Mutating a minibinder against 7,8-dihydroneopterin aldolase

A phenylalanine on a strand of the target offered its ring to the binder, at a site that also included a short, charged helix and a proline-rich loop. The target was 7,8-dihydroneopterin aldolase from Microbacteriaceae, an enzyme of folate biosynthesis. All structures and effects on binding described here came from a prediction model, and none was measured in a laboratory.

Target sequence: MSAAATSPHDGGLGPLPLDRIRVTGLKAFAHHGVFEHERENGQLFVIDVEVRLPLGPAAGGDDLASTVHYGELSEQVVAAVERDPVDLIETVAERIAAVALSWPAVRETTVTVHKPSAPITVPFDDVSVTITRRPTPASPAAAQPASAPEGPA

Starting 75-residue minibinder: GKLYWVFQYLDEDGEPLRSLYQIAKSEQIVAEVRRMFREYVEEQGVEGEFFAERLTQREYFEGMRRMNEEWEAKQ

In silico complex, binder last:
Amino acid sequence: MSAAATSPHDGGLGPLPLDRIRVTGLKAFAHHGVFEHERENGQLFVIDVEVRLPLGPAAGGDDLASTVHYGELSEQVVAAVERDPVDLIETVAERIAAVALSWPAVRETTVTVHKPSAPITVPFDDVSVTITRRPTPASPAAAQPASAPEGPA
Amino acid sequence: GKLYWVFQYLDEDGEPLRSLYQIAKSEQIVAEVRRMFREYVEEQGVEGEFFAERLTQREYFEGMRRMNEEWEAKQ
Repeated sequence: MSAAATSPHDGGLGPLPLDRIRVTGLKAFAHHGVFEHERENGQLFVIDVEVRLPLGPAAGGDDLASTVHYGELSEQVVAAVERDPVDLIETVAERIAAVALSWPAVRETTVTVHKPSAPITVPFDDVSVTITRRPTPASPAAAQPASAPEGPA
Repeated sequence: GKLYWVFQYLDEDGEPLRSLYQIAKSEQIVAEVRRMFREYVEEQGVEGEFFAERLTQREYFEGMRRMNEEWEAKQ
């Protein structure tokens, strides 16, 4: 008989939400969009990024390696937005989520991409896309064959 | 309160080389976008004269519509 862990739904209070680090209002000038004037001239994009992870370990040991360096994360996010123009802000959001999830401690990320000067021709307040992503679970068997040995020299 | 602006680089004949229509919540954002746009365009080697103009909301959306239509017609 496996002593599998019991689900948190067995009559107790639900699990507490994960702790989080949130950076809002990151500004990046970039050329995403379907219109040629967007590709040629660029525009401001504004990013909010939130990463969720337990913060207790870092705080308990005063340990930078157990958390996410939000200055570094911010620089990585801005750099990711500034390069390689794409058509959709949904694609930009996925790229940012991938950056956030590259940090090993991160259990979940929420990303919002704002496009305040989108080429909408009627008055509007804002347009944005928000996504939430989690790391892809490690393959359980990792029975992926080991990569072929390094090719012959 | 929204602010509506256009930033342009114009050639010697006054024709636009680059035009960015910007909506901003604050003068601080206007200044930041102005700097970022100027840095980008100048890094691309564009040799025009920079102009910035605050617009009414109507002027902004008419300008955006015209810009969309002009670029679509060229494609």

The binder's second strand made backbone hydrogen bonds to the target's Asn41 and Ser117, while its Leu20, Met36, Phe37 and Tyr40 gathered around that phenylalanine, Phe29. Its second helix lay against the target's loop from Pro119 to Phe124 and reached as far as Glu36. Each round mutated the best design so far.

In round 1, R18A and L20F, both on the binder's second strand, were predicted to be very harmful. Arg18 had formed a salt bridge with target Glu40, whereas alanine only grazed target Asn41. Phe20 kept the leucine's contacts with the target's Phe29 and Gln43 and added Asn41 and Gly42. Either the lost charge pair or the extra bulk could have been responsible, and the starting design was retained.

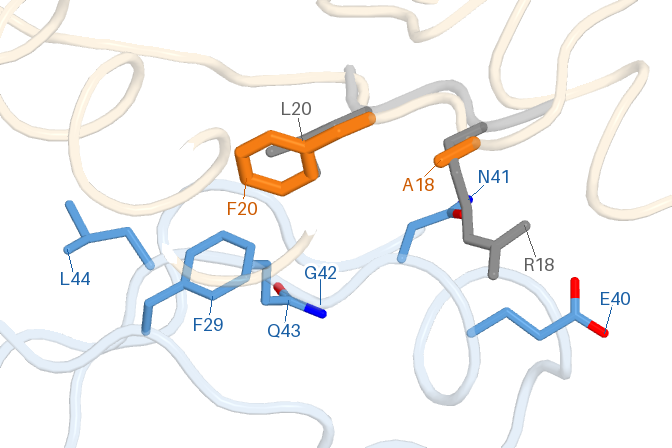
L20F and R18A beside target Phe29, Glu40 and Asn41, with old side chains gray, new ones orange and target residues blue. The close-ups each come from a single predicted structure, whose polar contacts are dashed; the discussion ignores those that don't recur across predictions.

Round 2 paired M36Y with N68S and came out far behind in the prediction. The model could no longer place the binder reliably. Met36, on the first helix, had rested against target Phe29. Asn68, on the second, had touched the target's Phe35 and hydrogen-bonded to its His37 and Pro119 backbone. Tyrosine may have been too large, or serine too short to span those partners.

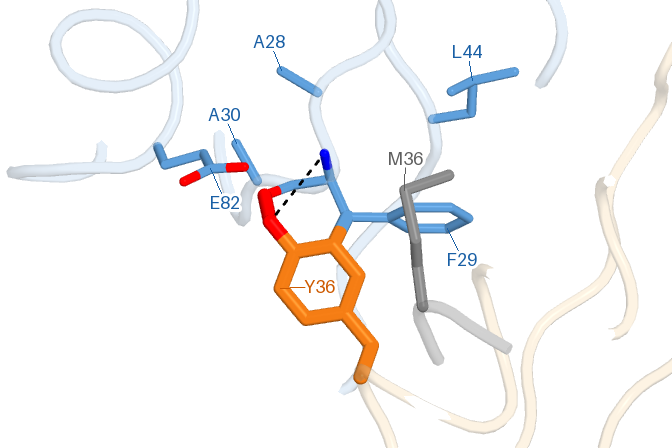
M36Y near target Phe29, Ala30 and Leu44.

With L20R and Q75K in round 3, predicted affinity decreased sharply, and no dependable binding geometry emerged. The binder's terminal Gln75 had made no lasting contact, so the likelier cause was the charged arginine replacing a leucine that had lain against target Phe29.

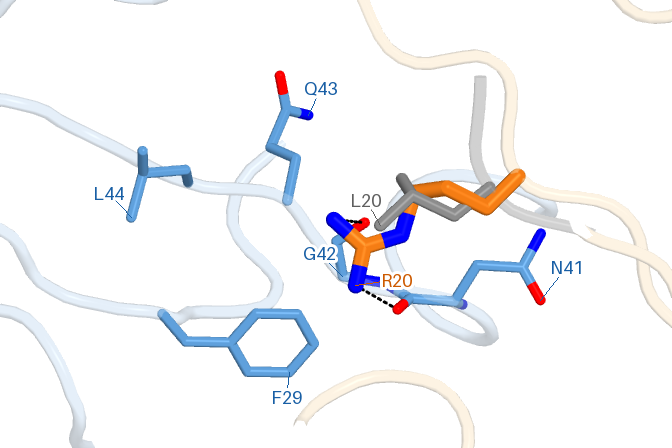
L20R near target Phe29, Asn41 and Gln43.

Round 4 introduced I23Q and F37L, which were predicted to be harmless but brought no gain and were not kept. On the second strand, Gln23 preserved the backbone hydrogen bond to target Ser117 and exchanged packing on target Phe124 for a hydrogen bond to the target's Pro116 backbone. On the first helix, Leu37 still met the target's Phe29, though no longer its Asn41.

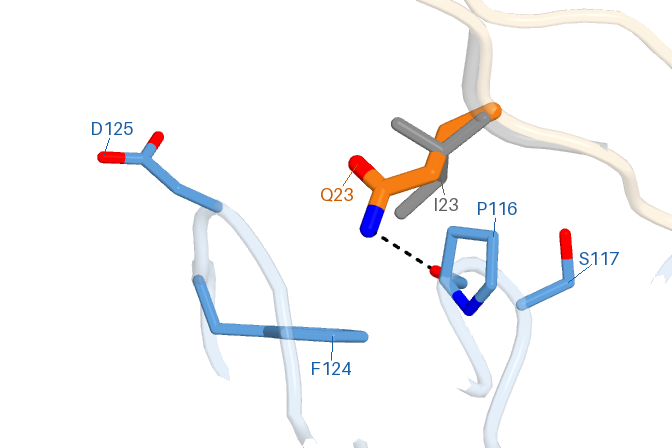
I23Q with target Pro116, Ser117 and Phe124.

F61W, M67S and N68L, all on the second helix, were predicted to diminish binding greatly in round 5. The binder's placement became uncertain. Phe61 had covered the target loop from Ile120 to Phe124, and Met67 had leaned on target His37. Leucine could not supply the side-chain hydrogen bonds of binder Asn68, but the larger ring or the small serine may also have mattered.

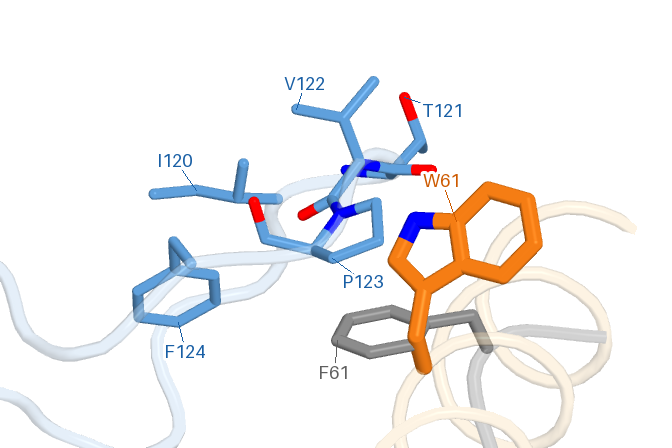
F61W and the target loop from Ile120 to Phe124.

Round 6 combined Y40F, F61Y and N68Q, and came out behind in the prediction. Binder Phe40 kept target His31 but left Phe29, and Tyr61 held the target loop except for Ile120. Gln68 still touched target Phe35 but made neither of the asparagine's hydrogen bonds, suggesting that an extra methylene put the amide out of position.

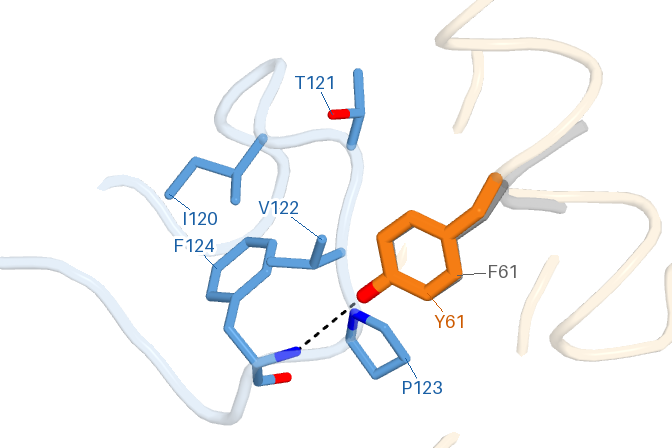
F61Y beside target Ile120 through Phe124.

In round 7, K2N and F61N were predicted to be harmful. Lys2, in a loop at the binder's start, had formed a salt bridge with the target's Asp125 and hydrogen bonds to its backbone there. Asn2 merely brushed that region, and Asn61 scarcely reached the loop that phenylalanine had covered. A short, neutral amide seemed a poor substitute for either a charge or a broad ring.

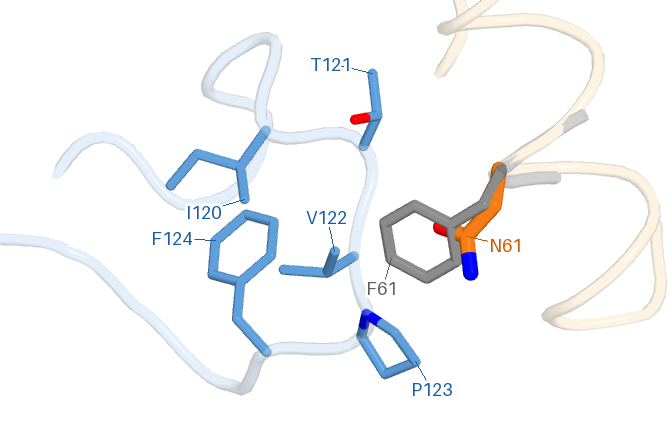
F61N with target Thr121, Val122, Pro123 and Phe124.

Round 8 tried R18E and I29Y, and predicted affinity decreased. Binder Glu18 put a negative charge near target Glu40, probably turning attraction into repulsion. On the first helix, Tyr29 settled against the target's Lys27 and Leu44, which isoleucine had only skimmed. Elsewhere, binder Lys2 lost its salt bridge and its hydrogen bond to the backbone of target Phe124.

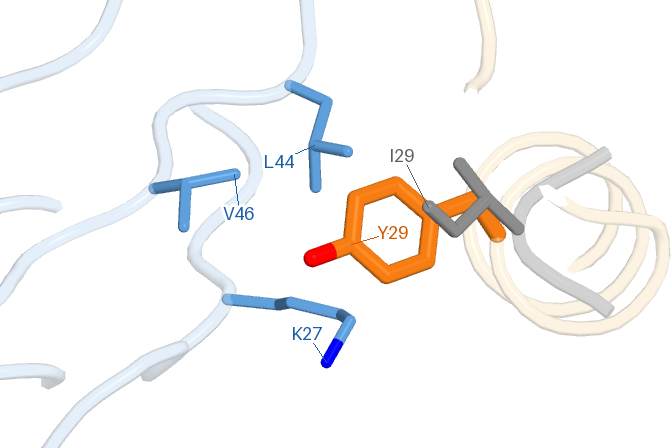
I29Y near target Lys27, Leu44 and Val46.

R18S, Y40K and F61M were predicted to diminish binding in round 9. Binder Ser18 traded the salt bridge for a hydrogen bond to target Asn41, and Lys40 kept target Phe29 but lost His31. Met61 missed the target's Ile120 and Pro123, so a flexible hydrophobic chain appeared to cover the loop less fully than a ring.

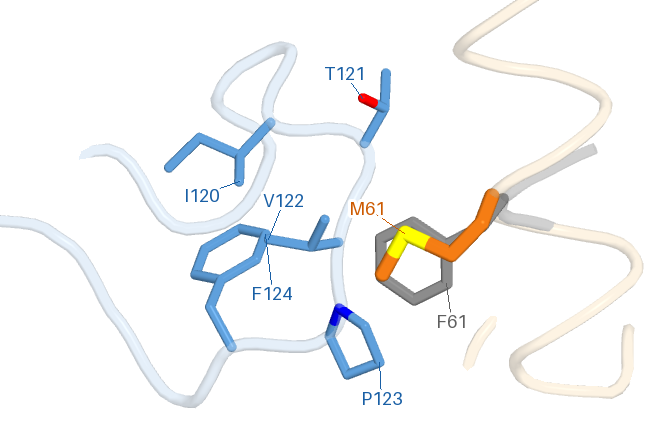
F61M alongside target Ile120 through Phe124.

Round 10, with R18H and F61S, fell behind in the prediction. Binder His18 hydrogen-bonded to target Asn41 instead of pairing with target Glu40, and Ser61 made only glancing contact with the loop. As in round 9, the costs of lost charge and lost packing could not be separated.

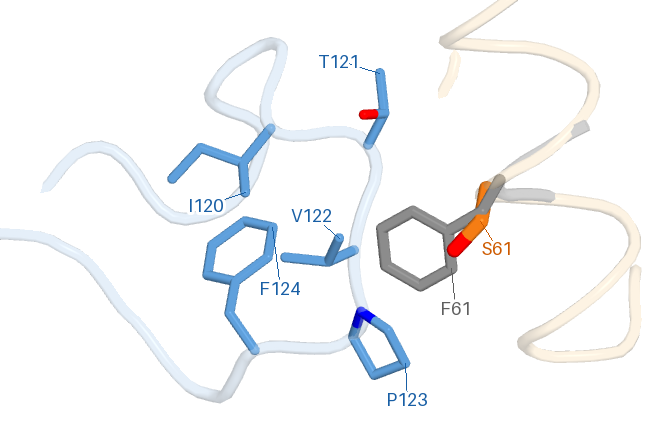
F61S with target Thr121, Val122, Pro123 and Phe124.

In round 11, R18K, M64S and R65G were predicted to be severely harmful, leaving no trustworthy arrangement of the complex. On the second helix, Met64 had packed against target Pro119, and Arg65 had just reached target Thr121. Since lysine preserved the charge at binder position 18, lost hydrophobic contact or a helix loosened by glycine seemed more plausible causes.

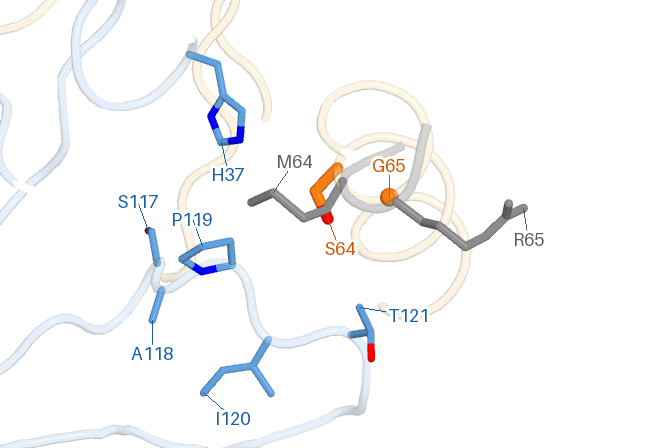
M64S and R65G near target Pro119, Ile120 and Thr121.

Round 12 brought F61Y and K74R, which were predicted to boost binding. Tyr61 kept all of the phenylalanine's loop contacts and added a hydrogen bond to the backbone of target Phe124. Near the end of the second helix, Arg74 formed a salt bridge with target Glu36, where lysine had found no steady partner. Binder Gln22 lost its hydrogen bond to target Ser117. Either new interaction could have helped, and the result suggested that the tyrosine's companion mutations had caused the setback in round 6. Both mutations were carried forward.

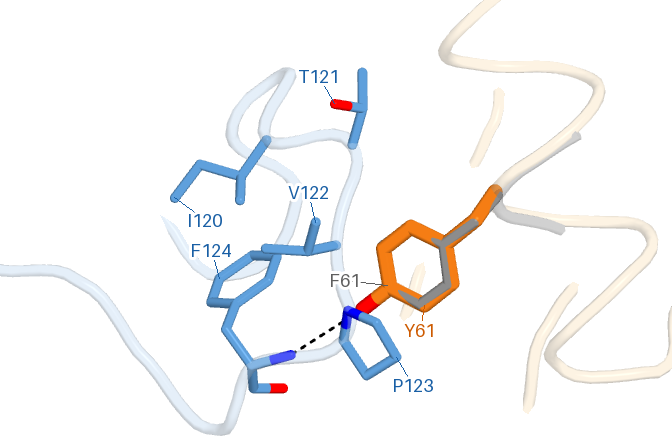
F61Y and the target loop from Ile120 to Phe124.

With I29E and R74W in round 13, predicted affinity increased. Binder Ile29 had by then rested on target Lys27, whereas Glu29 lay against target Leu44, with no salt bridge. Trp74 gave up the pairing with target Glu36 and found no stable replacement. These contacts did not explain the gain, but the variant became the best design so far.

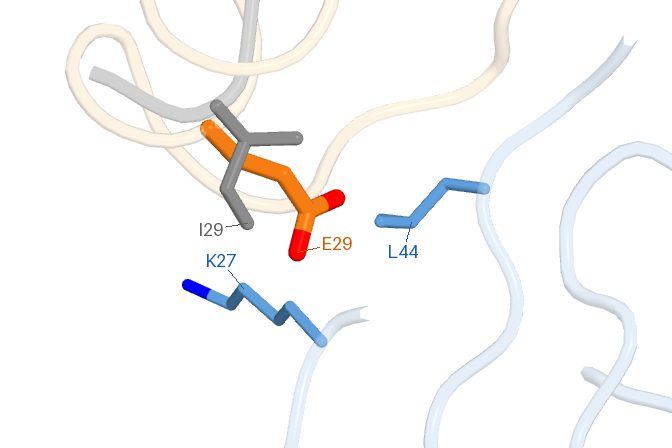
I29E beside target Lys27 and Leu44.

Round 14 applied L20F and N68R to that design and came out far behind in the prediction. Binder Phe20 added target Gly42 to the leucine's contacts. Arg68 abandoned the target's Phe35, His37 and Pro119 for Thr121, probably being too long for the asparagine's niche. Binder Tyr40 gained a hydrogen bond to target His37's loop neighbour His31, but binder Tyr61 lost its own to target Phe124, and binder Phe37 left target Asn41.

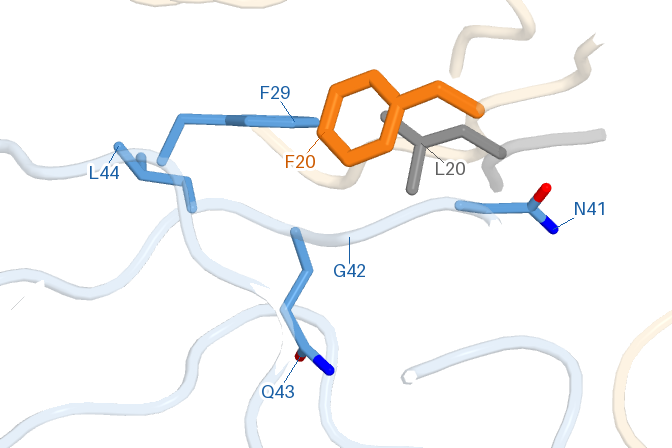
L20F with target Phe29, Gly42 and Gln43.

L20T and M67Y were predicted to be harmful in round 15. Binder Thr20 exchanged packing on the target's Phe29 and Gln43 for a hydrogen bond to its Gly42 backbone. Tyr67 stayed on target His37 and hydrogen-bonded to target Asn41, which binder Phe37 no longer touched. The binder's Lys2 and Gln22 also gained hydrogen bonds, yet the new polar contacts apparently did not repay the lost packing.

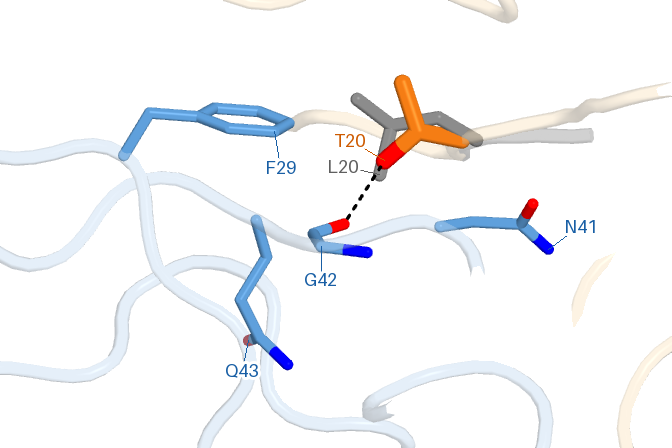
L20T near target Phe29, Gly42 and Gln43.

In round 16, M36A, M64I and W74R were predicted to be helpful and were kept. Binder Ala36 still touched target Phe29, Ile64 stayed on target Pro119, and Arg74 restored the salt bridge with target Glu36. Binder Val33 moved onto target Phe29 as binder Phe37 left it, and Leu20 shifted from target Gln43 to Asn41. The small alanine may have allowed this repacking, although no single mutation could be credited.

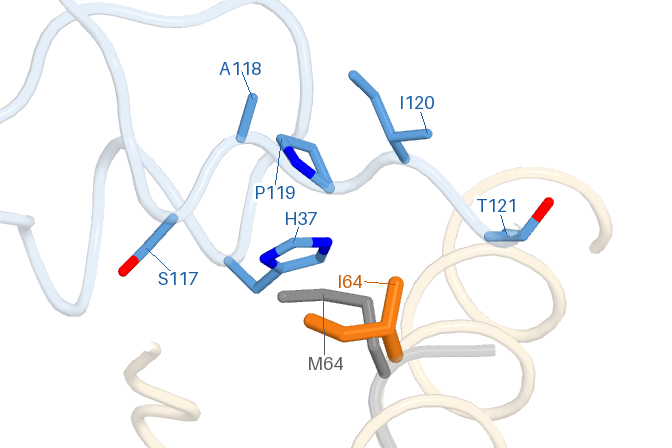
M64I beside target His37, Pro119 and Ile120.

That design was the best overall. It carried I29E, M36A, F61Y, M64I and K74R, and came out far ahead of the start in the prediction.

Final sequence: GKLYWVFQYLDEDGEPLRSLYQIAKSEQEVAEVRRAFREYVEEQGVEGEFFAERLTQREYYEGIRRMNEEWEARQ

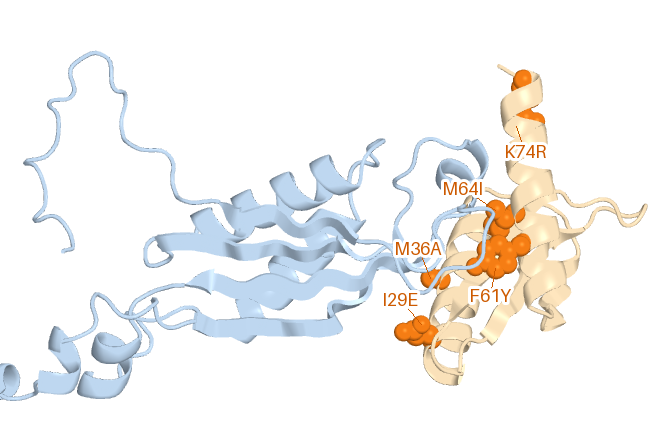
The final complex, with the target pale blue, the binder pale orange and side chains that differ from the start as orange spheres.

The predictions favored a binder that covered the target's proline-rich loop with tyrosine or phenylalanine at position 61 and met target Pro119 with isoleucine or methionine at 64. They favored asparagine at binder position 68, bridging target His37 and the Pro119 backbone. Around target Phe29, the preferred binder set was compact and nonpolar (Leu20, Val33 and Ala36), with Tyr40 against target His31. At the edges, binder Lys2, Glu32 and Arg74 paired with target Asp125, Lys27 and Glu36 respectively, although the last pair was dispensable in round 13.

Because mutations always came in groups, the cautions remained inferences. Every variant that replaced binder Leu20 or Asn68 fell behind, as did every one that replaced Arg18, even though its salt bridge was absent from the final interface. The predictions also disfavored small polar residues, methionine or tryptophan at binder position 61, an acid facing target Glu40, and glycine within the second helix.